# Side-chain requirements for a nanobody against aspartate 1-decarboxylase

A surface that mixes opposite charges with exposed hydrocarbon poses an awkward problem for a binder, because a side chain that complements one residue may be at odds with its neighbour. The site studied here, on bacterial aspartate 1-decarboxylase, was of this kind. It comprised an acidic helix, nearby basic residues, and loops offering both aliphatic side chains and backbone polar groups.

Target sequence: MTIDEDLMDAANLIENEKVQIVNINNGERLETYVIKGERGSGMICLNGPASRKAAVGDIIIIIAYAIMEFEEAKKFKPILIFPDERNKLA

Starting nanobody: EVQLVESGGGVVQPGGSLRLSCAASGFPIRYFAMAWYRQAAGIERELIASIDQDADTDYVDSVKGRFTISRDNSENTMYLQMNSLRAEDTGLYYCARYKLRTKEVRYWGQGTLVTVSS

All structures and changes in binding came from computation, not from measurement. Each trial applied an edit to the baseline, meaning the best design up to that point. Residues are numbered sequentially along each chain, not by an antibody scheme.

In the starting model, the binder's CDR1 lay against target D9, A10, I81, L89 and A90, while CDR2 reached target A10 and K77. CDR3 presented R97, K99, R101 and R106 to the acidic helix and its surroundings.

## Trial 1: Y31→H

Y31→H, in CDR1, was neither favored nor disfavored by the calculation, and the baseline was kept. Tyrosine had rested on target I81 and L89. Histidine retained L89, gave up I81 and hydrogen-bonded to the backbone of target A90, while binder F32 lost contact with L89. The new polar interaction may have offset the reduced packing.

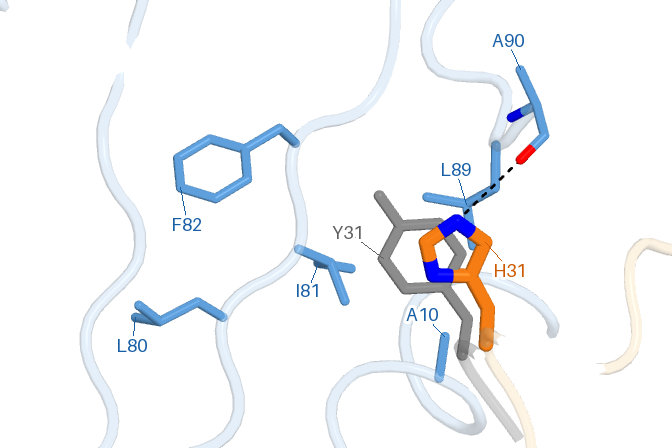
Y31→H, with the old side chain in gray, the new one in orange, and target residues including I81, L89 and A90 in blue. Here and below, any dashes link polar atoms that lie close in one sampled model; the description keeps to bonds found in a majority of the models.

## Trial 2: R106→V

The calculation strongly favored R106→V, in CDR3, and this variant became the baseline. Arginine had formed a salt bridge with target E5, but it also lay against target R39, bringing like charges together. Valine kept the R39 contact without the charge, which suggested that relieving the repulsion outweighed losing the bridge.

Nearby contacts shifted as well. Binder F32 gained packing against target D6. Binder K99 traded its salt bridge with target D9 and its hydrogen bond to the L13 backbone for a bridge with E5, and came closer to target K36.

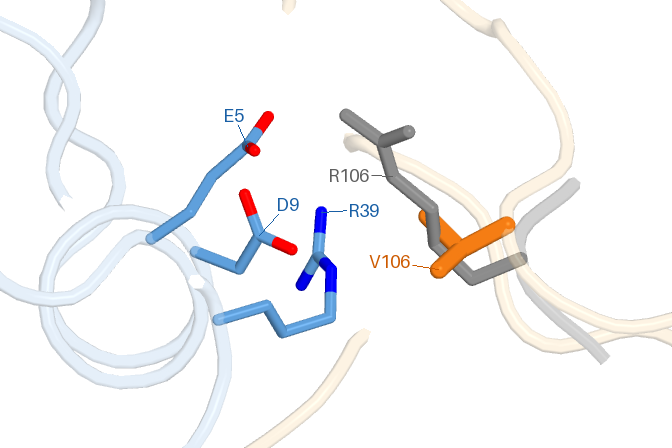
R106→V beside target E5, D9 and R39.

## Trial 3: V106→D

V106→D was strongly disfavored, so valine stayed. The contact with target R39 disappeared, and the new carboxylate lay near target D9 instead of pairing with the arginine. Binder F32 lost target D6, and binder Q53 lost the hydrogen bonds it had made in the baseline to the backbone of target D9 and A10. Repulsion from the acidic helix probably disturbed the pose.

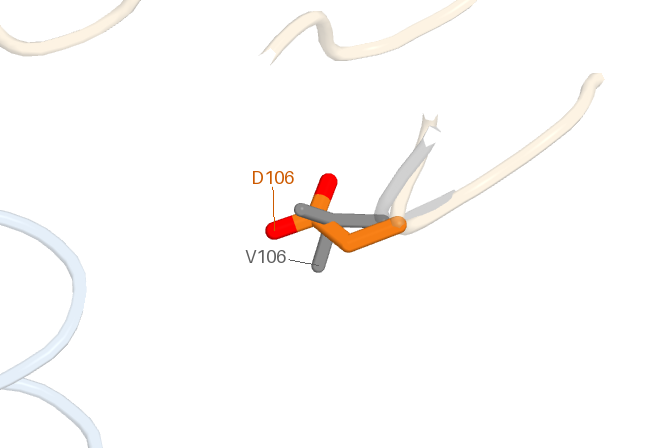
V106→D, with the old binder laid onto the new pose and no target residue close enough to be drawn.

## Trial 4: R101→I

R101→I, in CDR3, left predicted binding about the same and was not carried forward. Arginine had lain along target N12 and I14, with a hydrogen bond to the N12 backbone and a salt bridge to E17. Isoleucine preserved only the packing, while binder Q53 gained a hydrogen bond to target N12. The charge therefore appeared dispensable when an aliphatic side chain covered this patch.

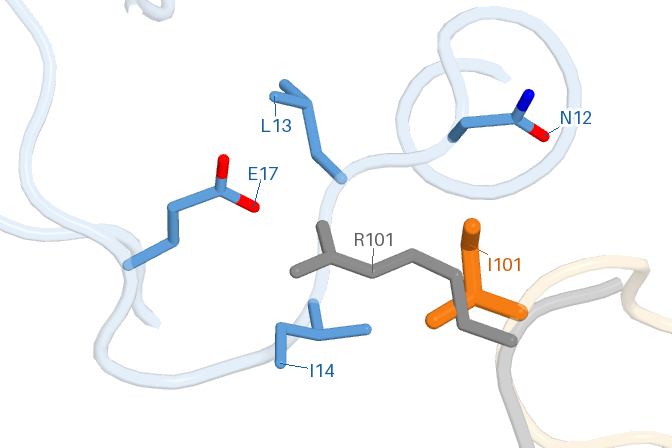
R101→I with target N12, L13, I14 and E17.

## Trial 5: R97→N

R97→N, also in CDR3, was strongly disfavored by the calculation, and arginine was retained. It had bridged target D6 and D9 despite the proximity of target R39, whereas the short, neutral asparagine made no lasting contact. Binder F32 lost D6, and Q53 lost its bonds to the helix backbone. New contacts from binder Y31, K99 and Y107 to target A10, D9 and D6, respectively, did not compensate. R97 thus seemed to anchor the binder on the helix.

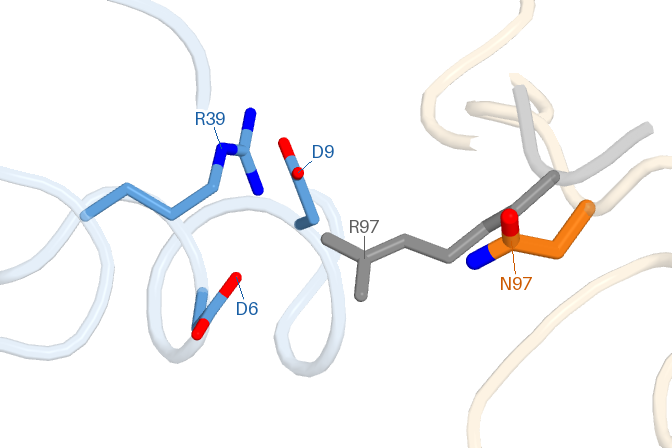
R97→N near target D6, D9 and R39.

## Trial 6: R101→K

The calculation was indifferent to R101→K, and the baseline stood. Lysine reproduced arginine's packing against target N12 and I14, its hydrogen bond to the N12 backbone and its salt bridge with E17, and added a bond to N12 from its own backbone. Both residues carry a positive charge on a long aliphatic stem, which plausibly made them interchangeable.

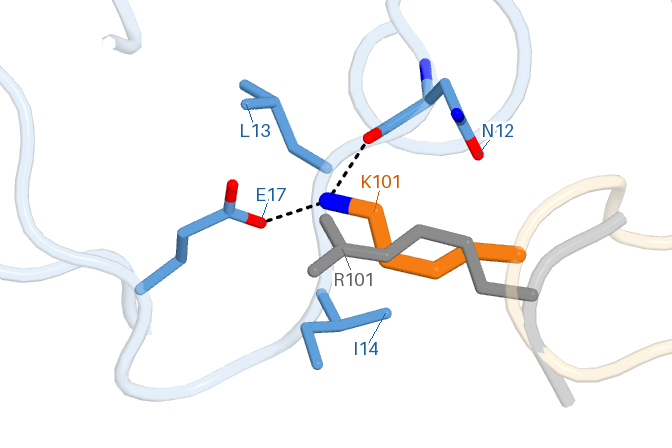
R101→K alongside target N12, I14 and E17.

## Trial 7: R101→N

R101→N was disfavored and set aside. Asparagine hydrogen-bonded to target N12, but lost the packing against N12 and I14 as well as the E17 salt bridge. Since isoleucine had lacked that bridge without penalty, the loss of nonpolar contact was the likelier cause.

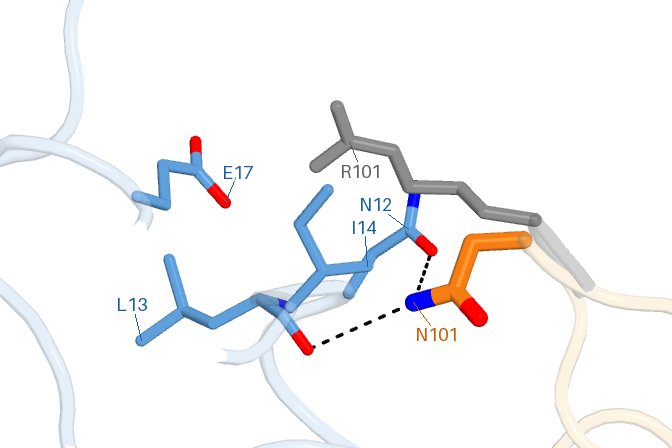
R101→N and the target segment around N12, I14 and E17.

## Trial 8: R101→H

The calculation disfavored R101→H, leaving arginine in place. Histidine lacked the bridge to target E17, yet it hydrogen-bonded to N12 and lay against both N12 and I14. The contacts alone therefore did not explain why it fared worse than isoleucine. A rigid, polar ring may have suited this patch less well than an aliphatic chain.

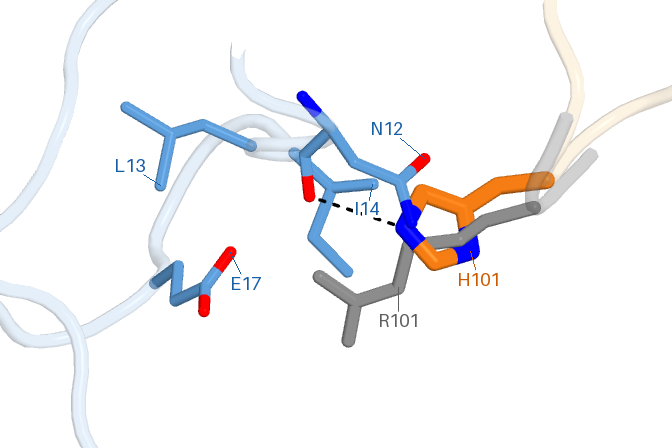
R101→H next to target N12, I14 and E17.

## Trial 9: F32→L

F32→L, in CDR1, was strongly disfavored and was not adopted. The phenyl ring had spanned target D6, D9 and A10 along the helix, whereas leucine reached only D9 and A10. The penalty was large for so modest a change in contacts. Hydrophobicity alone seemed insufficient, and the breadth or flatness of the ring may have mattered.

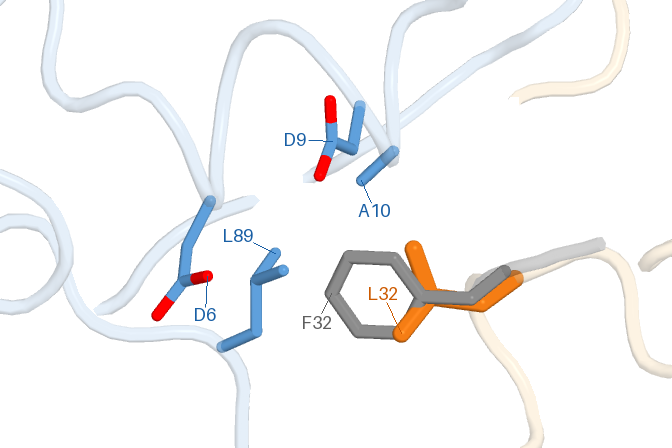
F32→L with target D6, D9, A10 and L89.

## Trial 10: D54→W

D54→W, in CDR2, made no appreciable difference to the calculation, and the baseline was unchanged. Aspartate had touched only target K77, while tryptophan extended across K77, P78 and I79. There was evidently room for a large ring, but covering more of this loop brought no predicted benefit.

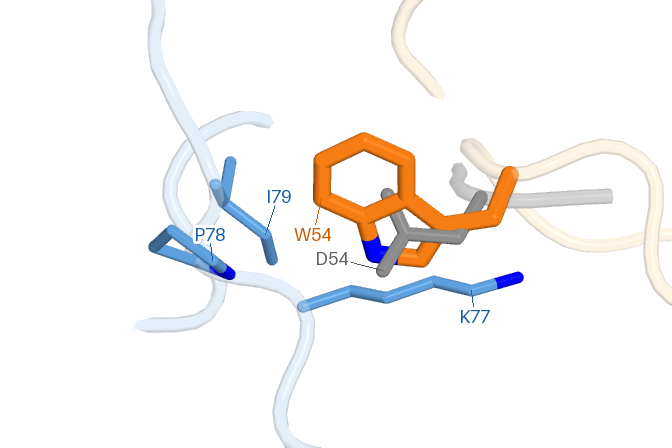
D54→W beside target K77, P78 and I79.

## Trial 11: K99→Y

K99→Y, in CDR3, was disfavored by the calculation, so lysine remained. Lysine had bridged target E5 and lain against D9, although close to the like charges of target K36 and R39. Tyrosine gave up the bridge, contacted target D9 and I14, and hydrogen-bonded to the L13 backbone. Binder Y31 gained target A10, but F32 lost D6 and Q53 lost its bonds to the helix backbone. Accommodating the ring may have shifted the binder on the helix.

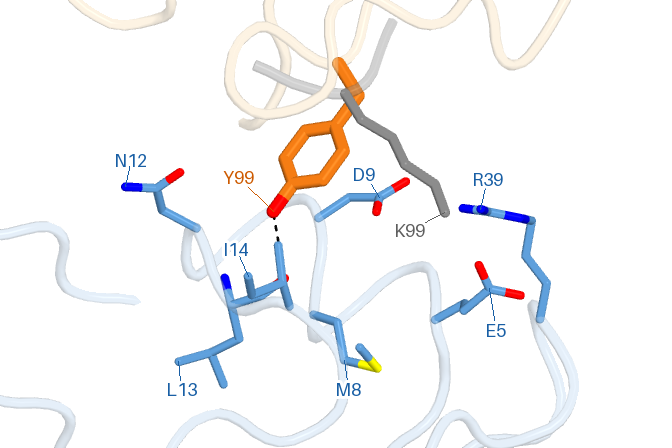
K99→Y among target residues including E5, D9, L13 and I14.

## Trial 12: K99→S

K99→S was neither favored nor disfavored, and it was not carried forward. Serine hydrogen-bonded to target D9, while binder R101 took over the salt bridge with target E5 and packed against E5 and M8. Binder Q53 lost its bonds to the helix backbone, and D54 lost target K77. Lysine thus appeared replaceable by a small polar residue, perhaps because a neighbour could assume its electrostatic role.

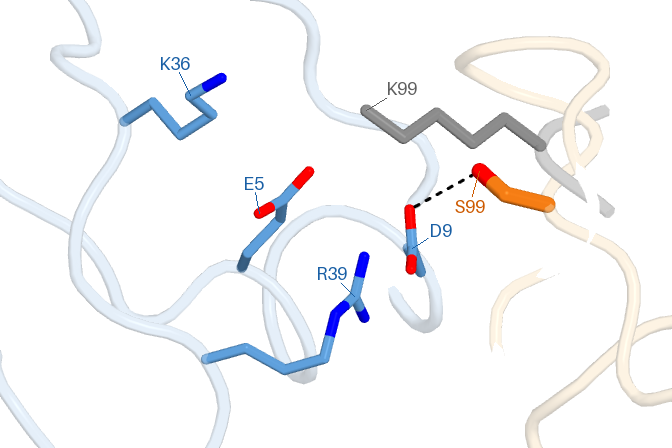
K99→S with target E5, D9, K36 and R39.

## Trial 13: Y31→F

The calculation showed no clear preference for Y31→F, and tyrosine was kept. Phenylalanine stayed against target L89 but no longer reached I81. Together with the histidine variant, this suggested that neither the tyrosine hydroxyl nor the I81 contact was essential.

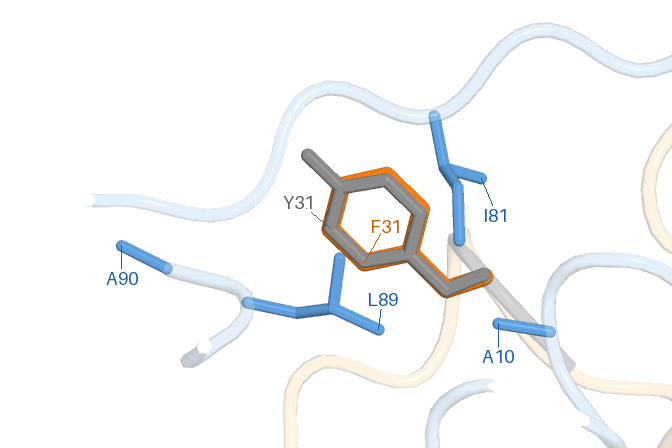
Y31→F near target A10, I81, L89 and A90.

## Trial 14: F32→N

F32→N was disfavored, and the baseline retained phenylalanine. Where the ring had covered target D6, D9 and A10, asparagine only grazed D9, consistent with a need for broad packing on the helix. The contacts did not explain why the penalty was smaller than for leucine, which had preserved more of them.

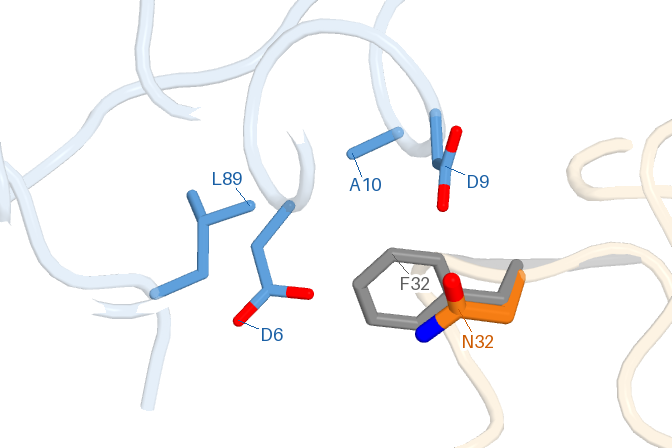
F32→N alongside target D6, D9, A10 and L89.

## Trial 15: P28→L

P28→L, in CDR1, was neutral in the calculation and was not adopted. Proline had rested on target L89 and A90 at the end of the chain, while leucine touched only A90. Contact with L89 from this position apparently contributed little.

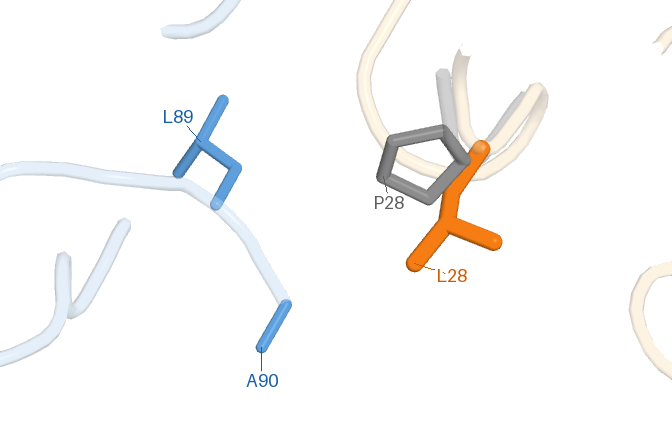
P28→L next to target L89 and A90.

## Trial 16: R30→M

Predicted binding was essentially unchanged by R30→M, in CDR1, and the baseline stood. Arginine had hydrogen-bonded to the backbone of target A90, whereas methionine found no persistent partner. A bond at a chain end, where water can compete readily, may have been worth little.

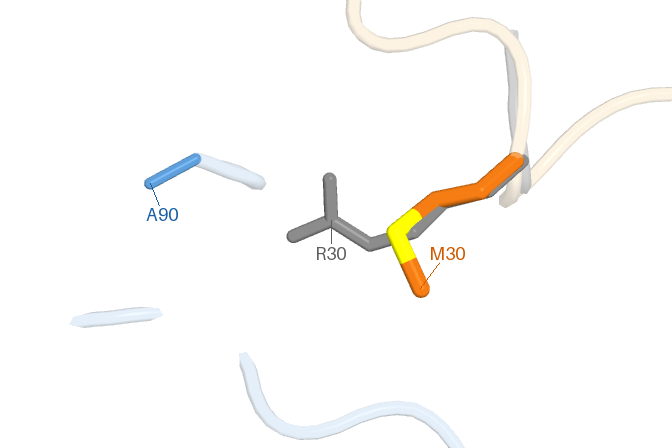
R30→M with target A90.

## Trial 17: K99→D

The calculation strongly disfavored K99→D, and the edit was discarded. Reversing the charge removed the bridge with target E5 and placed a carboxylate near target D9. As with tyrosine, binder Y31 gained target A10, while F32 lost D6 and Q53 lost its bonds to the helix backbone. Because uncharged serine had been tolerated, repulsion was a better explanation than the mere absence of lysine.

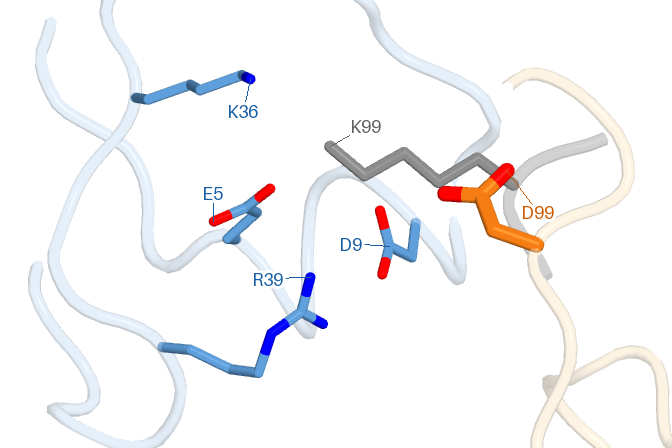
K99→D near target E5, D9, K36 and R39.

## Trial 18: Y31→I

Y31→I was disfavored, so tyrosine stayed. Isoleucine kept the contact with target L89 and exchanged I81 for A10. Losing I81 was unlikely to be responsible, since histidine and phenylalanine had done so without cost. The tolerated residues all had a flat aromatic ring, which a β-branched side chain may have been unable to mimic.

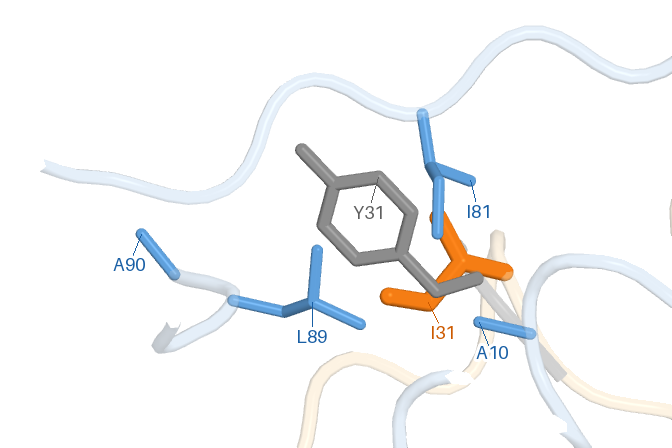
Y31→I beside target A10, I81, L89 and A90.

## Trial 19: D54→N

D54→N was favored by the calculation and entered the baseline. Asparagine kept the packing against target K77 and added a hydrogen bond to its backbone. An amide can donate to a backbone carbonyl, which a carboxylate cannot, and this probably accounted for a gain that tryptophan's wider packing had not delivered. Elsewhere, binder Q53 gained contact with target I79, while R101 lost its packing and hydrogen bond at target N12.

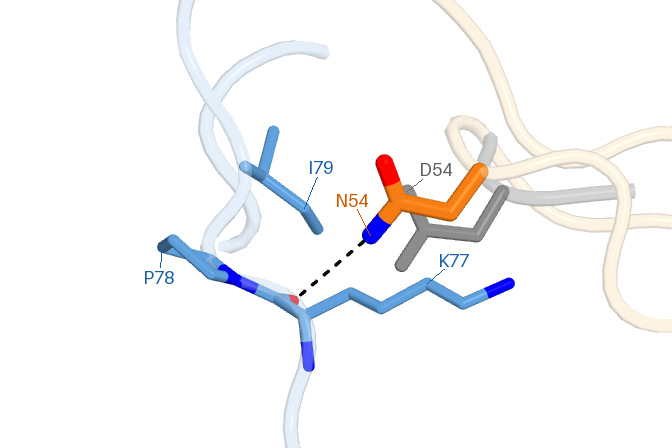
D54→N with target K77, P78 and I79.

## The highest-ranked design

The best design of the series carried R106→V + D54→N, and the calculation strongly favored it over the starting nanobody.

Final sequence: EVQLVESGGGVVQPGGSLRLSCAASGFPIRYFAMAWYRQAAGIERELIASIDQNADTDYVDSVKGRFTISRDNSENTMYLQMNSLRAEDTGLYYCARYKLRTKEVVYWGQGTLVTVSS

Its interface was predicted with confidence. Binder F32, Q53, R97 and K99 engaged the acidic helix, V106 lay against target R39, and N54 bonded to the backbone of target K77. The model also showed a salt bridge from binder D56 to K77, and binder L100 against target N12.

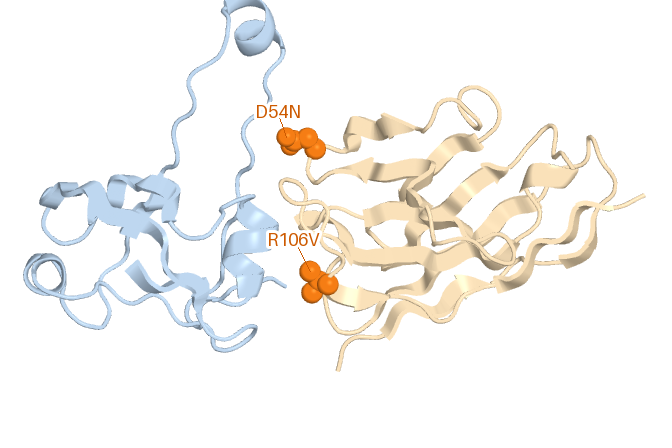
The whole final complex, with the target in pale blue, the binder in pale orange, and the side chains that differ from the start as orange spheres.

## What the predictions favored at this site

The acidic helix appeared to carry the interface. The predictions favored arginine at binder position 97, pairing with target D6 and D9, and phenylalanine at 32, lying across D6, D9 and A10. At 106 they preferred a small nonpolar residue against target R39 to either charge tested, and at 54 a neutral amide able to bond to the backbone of target K77.

Supporting positions allowed more latitude. The calculation accepted each aromatic ring tried at binder position 31, side chains with substantial aliphatic character at 101, and either lysine or serine at 99. Positions 28 and 30 each tolerated the one replacement tested.

The clearest thing to avoid was a carboxylate at binder position 99 or 106, where it approached target D9 despite the basic residues nearby. The predictions also argued against giving up R97 or the ring of F32, and against tyrosine at 99, isoleucine at 31, and asparagine or histidine at 101. Overall, they favored matching each side chain to its immediate neighbours over simply adding charge or contact area.